Student: Which surface does this minibinder cover on its target, a t-SNARE coiled-coil homology domain-containing protein from Acetobacteraceae?

The target is: MGDAAPILAPDAGEFITRGEFSDRIGGVQQDVKLLQREMVETQTVLSTQGGQLTQILANQDAQDKKLDNLQSVRQWIGWVLVIVTSTGVVQITSHLVGVR

The starting binder, 79 residues long, is: SKKAQKAFFKKQMKKLIRMLKVLVKHYKEFKKEFKGMKKMGKEAKKEQKQAKKIIKLLEKEMAKVIKLYMKAEALYLAA

In silico complex, binder last:
């Protein structure tokens, strides 16, 4: 473990050691592990409650229209997708802006 | 009741947004550090590979959270 050797973040004016970088990696991996667990729990809950609602929706699915403050959240999510991928973003952003 | 279901799905949406915010914060930090490490060339090659793996992991997890958010939002609107 090369704690003494700095890794410079140029243009940020900041030095980081290899030990500090390794700690950041460990921290991110732990956060991702916790979030993956939460995602599985959330997916299970949505599938359970959504299964009941999906039967109801089969009778009404053409009726959904009003989007008030949801549009600002969708725009932010679209921006996140621009940040993380180029090819998928145009299609996803189009869906996010116009829900039908 | 409809009101309880809507509140439940809205709570799930808020939870997913918090999760996405955590992932985006880490993503921005590692993208910035990766950009700096590329300028160092061979001297930080191992760290460049590690950062690239983390960035790919974050992109994958962000896509998963977004997919779940879309599902929760659809259920919220239908309730």
């Amino acid at each position: 473990m090369g704690d003494a050797a700095p890794i410079l973040a140029p243009d940020a004016g900041e030095f980081i050691t290899r030990g500090e970088f390794s700690d950041r990696i460990g921290g991110v991996q732990q956060d991702v592990k916790l979030l993956q667990r939460e995602m599985v729990e959330t997916q299970t809950v949505l599938s359970t409650q959504g299964g009941q609602l999906t039967q109801i929706l089969a009778n009404q699915d053409a009726q959904d229209k009003k989007l008030d403050n949801l549009q600002s959240v969708r725009q932010w999510i679209g921006w996140v997708l621009v940040i993380v991928t180029s090819t998928g973003v145009v299609q996803i952003t189009s869906h996010l802006v116009g829900v039908r | 009741s409809k009101k309880a279901q809507k509140a439940f799905f809205k709570k799930q949406m808020k939870k997913l947004i918090r999760m996405l915010k955590v992932l985006v914060k880490h993503y921005k930090e590692f993208k910035k550090e990766f950009k700096g490490m590329k300028k160092m060339g061979k001297e930080a090659k191992k760290e460049q590979k590690q950062a690239k793996k983390i960035i790919k992991l974050l992109e994958k997890e962000m896509a998963k959270v977004i997919k779940l958010y879309m599902k929760a939002e659809a259920l919220y609107l239908a309730a």

Tutor: Its two helices lie along the target's helical face from about F21 to L57, and against a second stretch around L70 to V84. The surface is largely hydrophobic, interspersed with charged residues. All structures and outcomes here are computed, with no experiment behind them.

Student: Does K15M+E59I reduce the binder's predicted affinity?

Tutor: Yes, greatly. Binder K15 rests against target E38 and hydrogen-bonds to T42, whereas methionine only grazes T42. Binder position 59 trades target V84 for T87 and V89. Losing a positive charge beside E38 may hurt, though neither substitution is isolated.

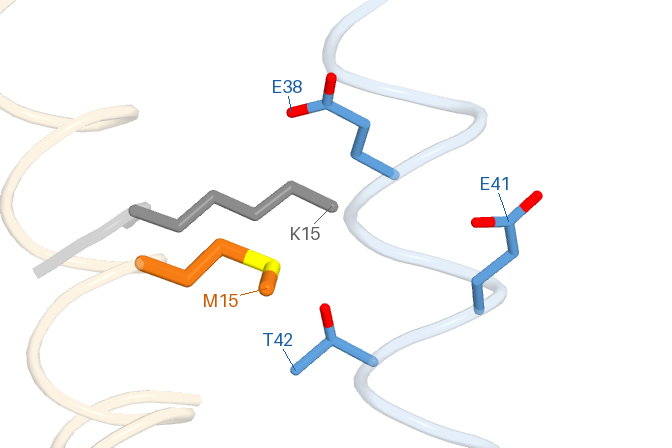
K15M near target E38, E41 and T42, with the old side chain gray, the new one orange and target residues blue. Here and below, any dashes link polar atoms that lie close in one sampled model; the text follows the consensus of the predictions, so the two can differ.

Student: How does E59V+L77R alter modelled recognition of the target?

Tutor: It is essentially unchanged, so the starting design stays. Binder V59 meets target V89 instead of V84, while R77 gives up target L67 and L70 and approaches the like-charged R74. Both positions seem tolerant.

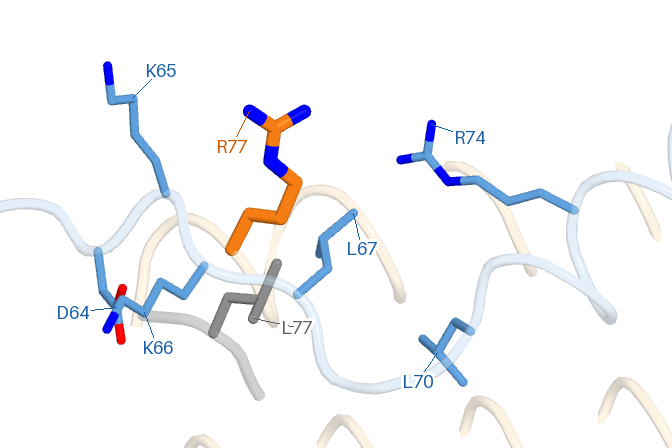
L77R near target L67, L70 and R74.

Student: What affinity change is expected for F9L+V22T+K32R+L77V?

Tutor: A decrease, with a shifted pose. Binder F9 spans target L46, Q49 and L53, but the smaller leucine hardly reaches L46, a plausible cost. Binder T22 keeps target L35, R32 loses target A12, and V77 moves to target K65.

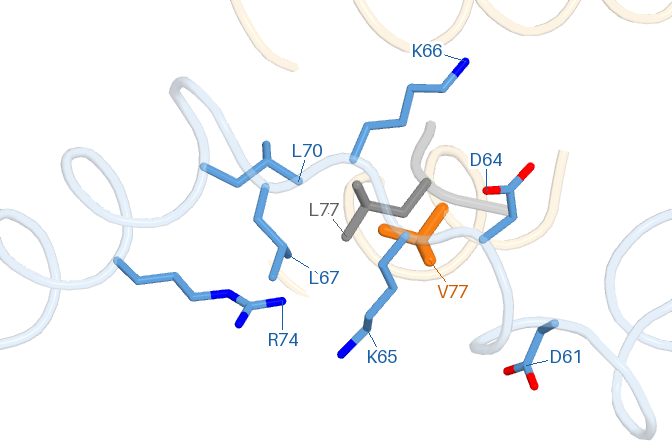
L77V near target K65, L67 and L70.

Student: Might E47D+A78Y make this a weaker binder in the predictions?

Tutor: No, about equivalent. The binder's shorter D47 loses target I7 but retains F21 and the salt bridge to R18, which may be what matters. Binder Y78 keeps target L53 and loses L57.

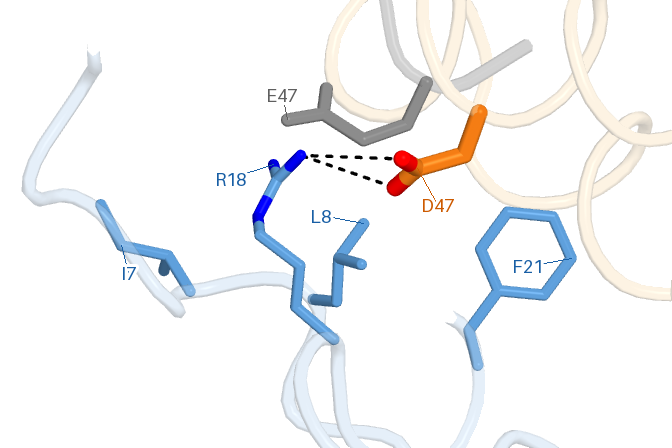
E47D near target I7, R18 and F21.

Student: Does K15A+K28V+E47R+L57Y lower the computed affinity?

Tutor: Yes, it does. Binder A15 loses target E38 and T42, and R47 replaces the salt bridge to target R18 with a hydrogen bond to the I16 backbone. Those losses may outweigh binder V28 reaching target V97 and Y57 hydrogen-bonding to target Q36.

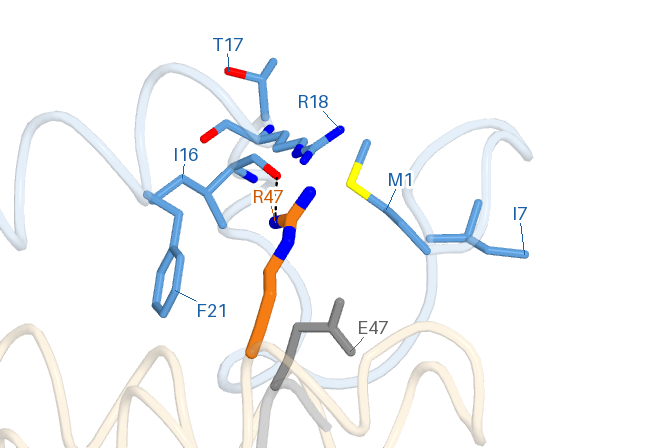
E47R near target I16, R18 and F21.

Student: What does F9Y+K15W do to predicted recognition?

Tutor: Recognition worsens and the binder shifts. Its Y9 hydrogen-bonds to target Q49 but leaves L53, while W15 lies against target E38 without bonding to T42. The new bond apparently cannot compensate.

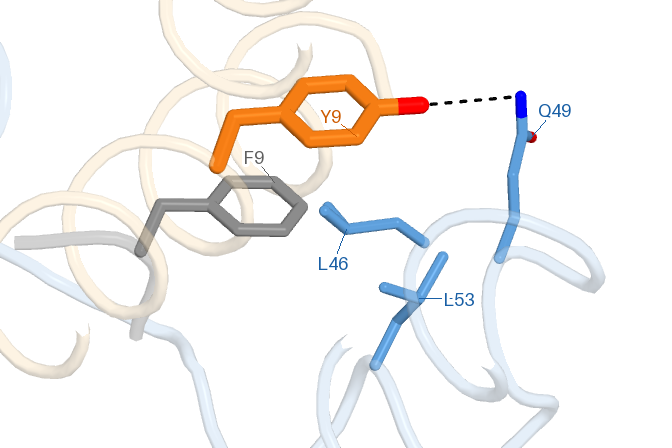
F9Y near target L46, Q49 and L53.

Student: How is affinity expected to change with E47Y+E59W+L77I+A79Y?

Tutor: It falls. Binder Y47 hydrogen-bonds to target R18 but cannot pair with its charge, and I77 disengages. Binder W59 finds target W76, and Y79 meets target Q52 and L53. With the pose also moving, no single cause is clear.

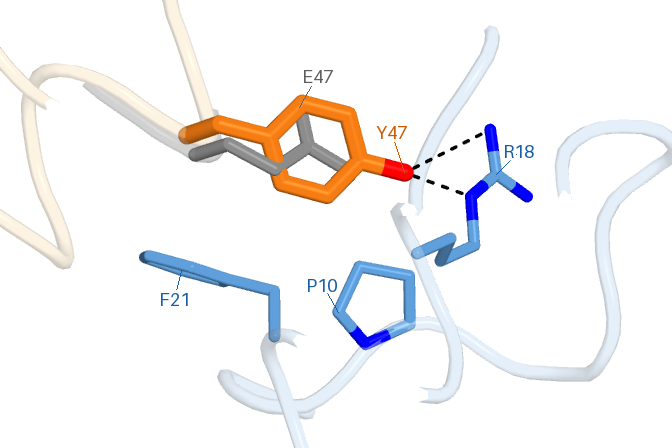
E47Y near target P10, R18 and F21, with the old binder laid onto the new pose.

Student: I wonder whether K15H+M40G gives a weaker predicted binder.

Tutor: Yes, a weaker one. Binder H15 hydrogen-bonds to target E38 rather than T42. Glycine removes the side chain that covers target I7 and L8, and generally destabilises helices, so either substitution could contribute.

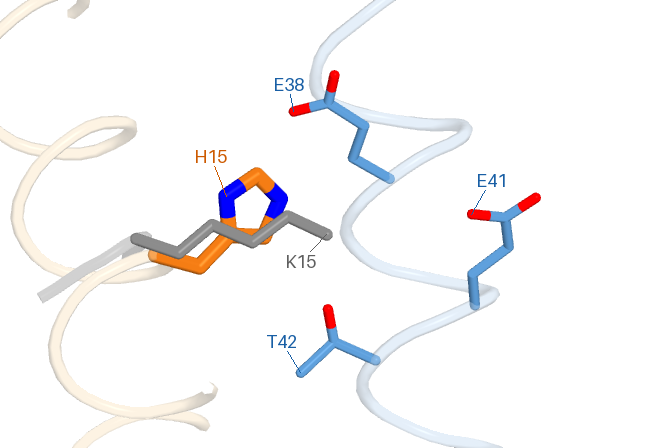
K15H near target E38, E41 and T42.

Student: Does E43K+L77N reduce the modelled affinity?

Tutor: No, it stays about the same. Binder position 43 makes a backbone hydrogen bond with target R18, which survives the charge reversal. Binder N77 loses target L67 and L70, again suggesting those contacts are dispensable.

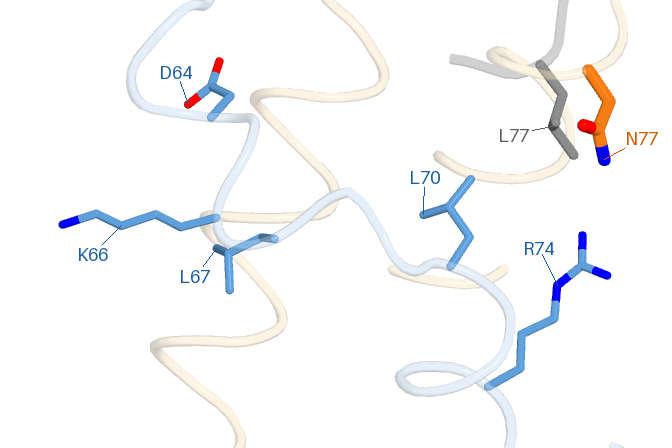
L77N near target L67, L70 and R74.

Student: How does F9D+E73D affect computed recognition?

Tutor: It worsens. Binder D9 hydrogen-bonds to target Q49 but abandons L46 and L53, hydrophobic neighbours ill suited to a charge. That may outweigh binder D73 forming salt bridges with target R74 and R100.

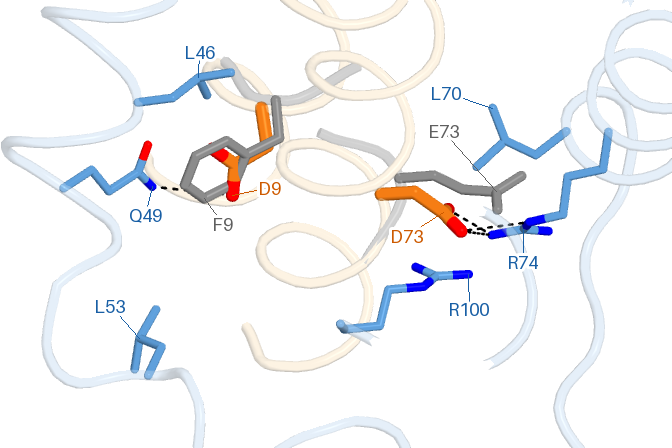
F9D and E73D with target L46, Q49, L53, R74 and R100.

Student: What is the expected affinity change for K15H+Y27S+Q50F+L75W?

Tutor: A large decrease. Binder H15 only brushes target E38 and T42, and the small S27 loses tyrosine's packing and its hydrogen bond to the target's I83 backbone. Binder F50 loses target F21, and W75 loses target L53. The damage may be cumulative.

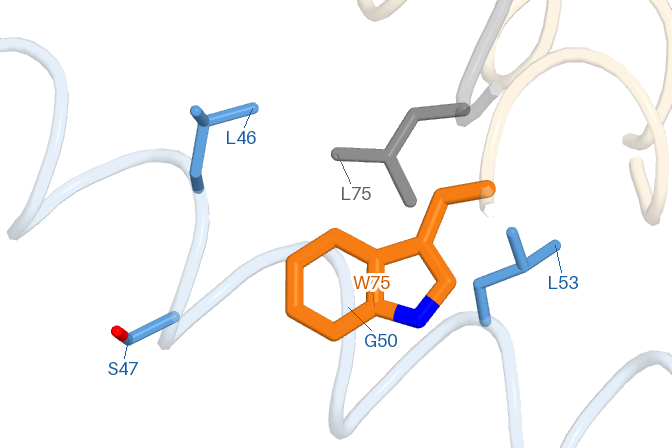
L75W near target L46, G50 and L53.

Student: Could you tell me if F30Y+E73D weakens predicted binding?

Tutor: It does, and the pose changes. Binder Y30 stays against target F21, I25 and V28, adding hydrogen bonds to the backbone of R24 and I25. Binder D73 has no lasting contact here. Accommodating the hydroxyl or losing the bridge to target R74 could be responsible.

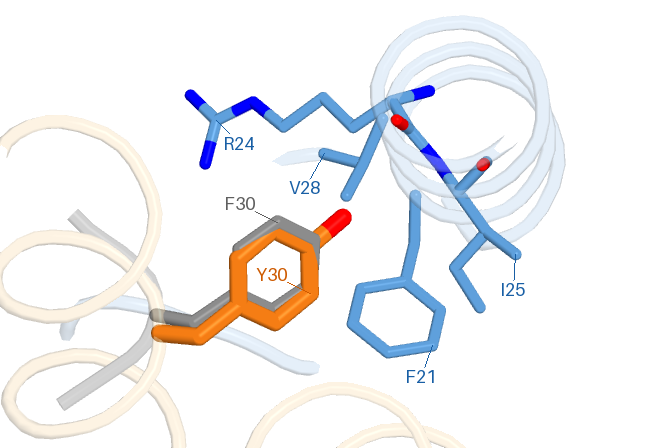
F30Y near target F21, R24, I25 and V28.

Student: Is F30D+Y69M predicted to reduce affinity?

Tutor: Yes, it is. The binder shifts, its D30 merely skims target V28, and M69 loses target V73 and I77. Both substitutions take a ring off a hydrophobic surface, probably explaining the decline.

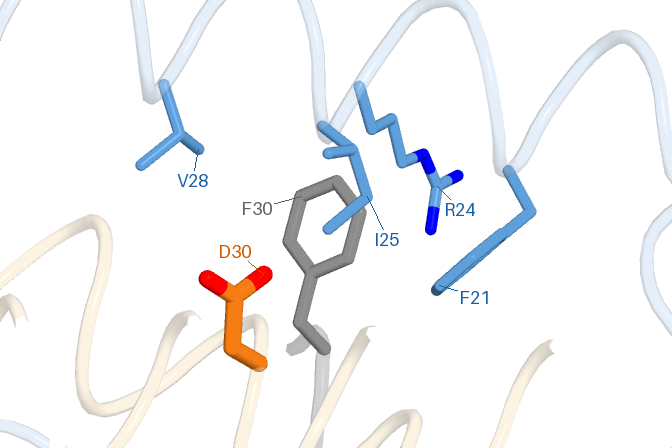
F30D near target F21, R24, I25 and V28.

Student: How does Q5L+M37F alter modelled recognition?

Tutor: Recognition improves, and this replaces the start as the best design so far. Binder Q5 scarcely reaches the target, whereas L5 settles against Q49, Q52 and L53. Binder F37 keeps target F21 and adds L8. Fuller hydrophobic coverage probably helps, though the credit cannot be divided.

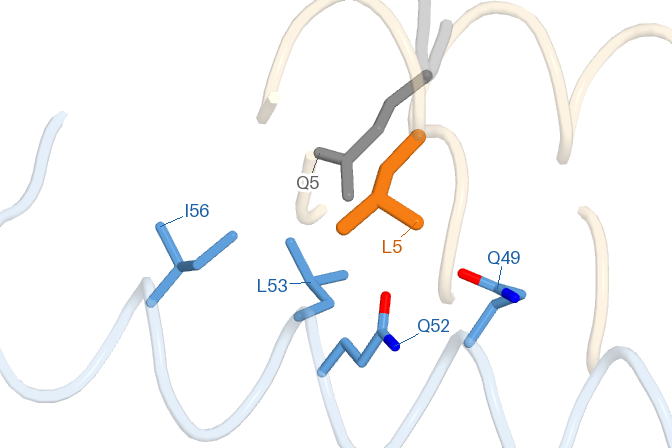
Q5L near target Q49, Q52 and L53.

Student: Building on that, what affinity change is expected from Q12E+K15R?

Tutor: A decrease, so neither is kept. Binder E12 still lies against target L46, while R15 gains salt bridges to target E38 and E41 but loses the T42 hydrogen bond. That loss, or a charge beside leucine, may be the cost.

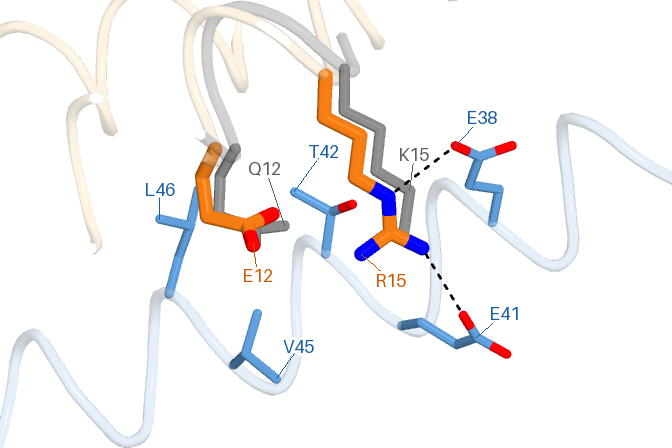
Q12E and K15R near target E38, E41, T42 and L46.

Student: Would E29W+E33D+E43M+L77F make a weaker binder, as modelled?

Tutor: No, just comparable to the best design so far, which stays. Binder W29 loses a salt bridge to target R24, while D33 keeps its own and adds target I16 and F21. Binder M43 preserves the backbone bond, and F77 adds target L67. Gains and losses may cancel.

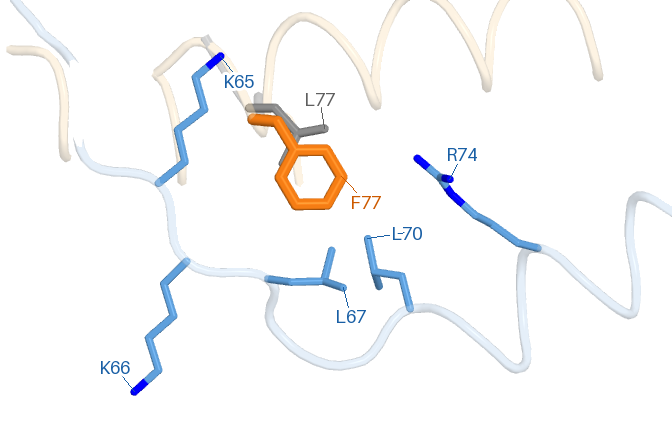
L77F near target L67, L70 and R74.

Student: Does K2R+K15R+H26D+E33Y reduce predicted affinity?

Tutor: No, it raises it, and all four carry forward. Binder R2 keeps target I56, reaches Q60 and hydrogen-bonds to the A62 backbone. Binder R15 bridges to target E38 and E41, this time retaining the T42 bond. Binder Y33 trades its salt bridge with target R24 for P10, I16 and F21, while binder D26 pairs with R24 despite the target's nearby D31. Those two may complement each other, but no substitution is isolated.

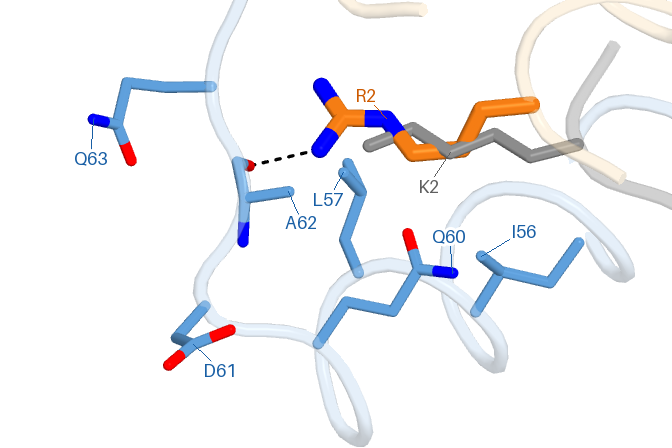
K2R near target I56, Q60 and A62.

Student: How does F9Y+E29S+F30H+E61Q change computed recognition?

Tutor: It worsens sharply against the best design so far. Binder Y9 keeps only target L46, and H30 loses target F21 and I25. Binder S29 drops the salt bridge to target R24, as does D26, and Q61 loses its hydrogen bond to target Q36. Both hydrophobic and polar losses probably contribute.

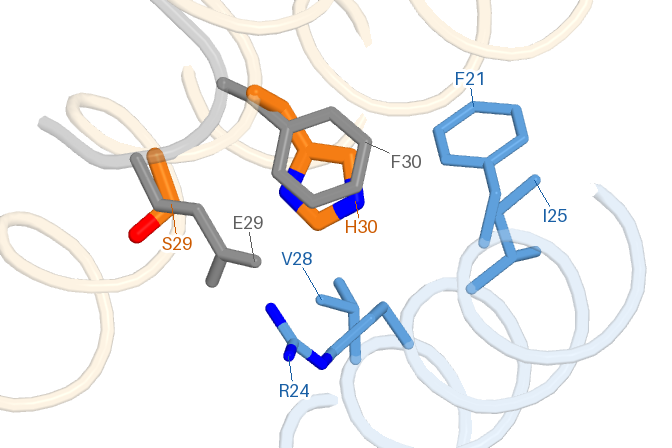
F30H and E29S near target F21, R24, I25 and V28.

Student: Which design is best overall?

Tutor: The one carrying K2R+Q5L+K15R+H26D+E33Y+M37F. It is predicted to be far better than the start, with a confidently modelled interface.

Its sequence is: SRKALKAFFKKQMKRLIRMLKVLVKDYKEFKKYFKGFKKMGKEAKKEQKQAKKIIKLLEKEMAKVIKLYMKAEALYLAA

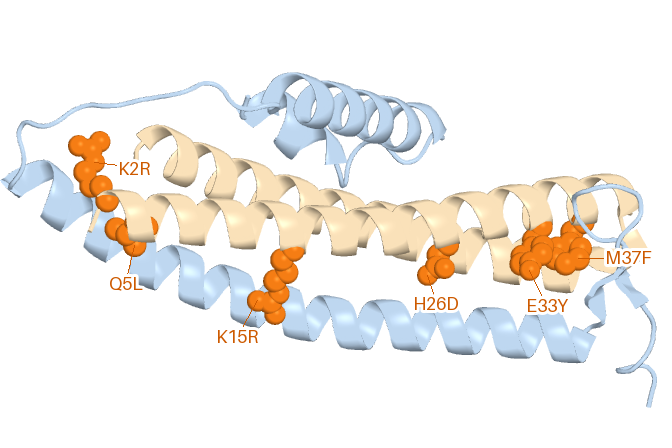
The final complex, with the target pale blue, the binder pale orange and side chains differing from the start as orange spheres.

Student: What does this target want from a binder?

Tutor: The predictions favor hydrophobic coverage of two patches: binder L5 and F9 around target L53, and binder F30, Y33 and F37 around target F21. Binder M19, L23, V65 and I66 also line the interface, though their importance is untested.

They also favor matched charges: arginine or lysine at binder position 15, beside target E38 and bonded to T42, an acid at binder 47 for target R18, and acids such as binder D26 and E29 for target R24. Binder positions 43 and 77 appear permissive.

Because substitutions come in groups, these preferences are inferences. Still, the predictions argue against replacing binder F9 or F30, even with tyrosine, against neutralising position 15 or removing the acid at 47, and against trading hydrophobic coverage for an extra hydrogen bond.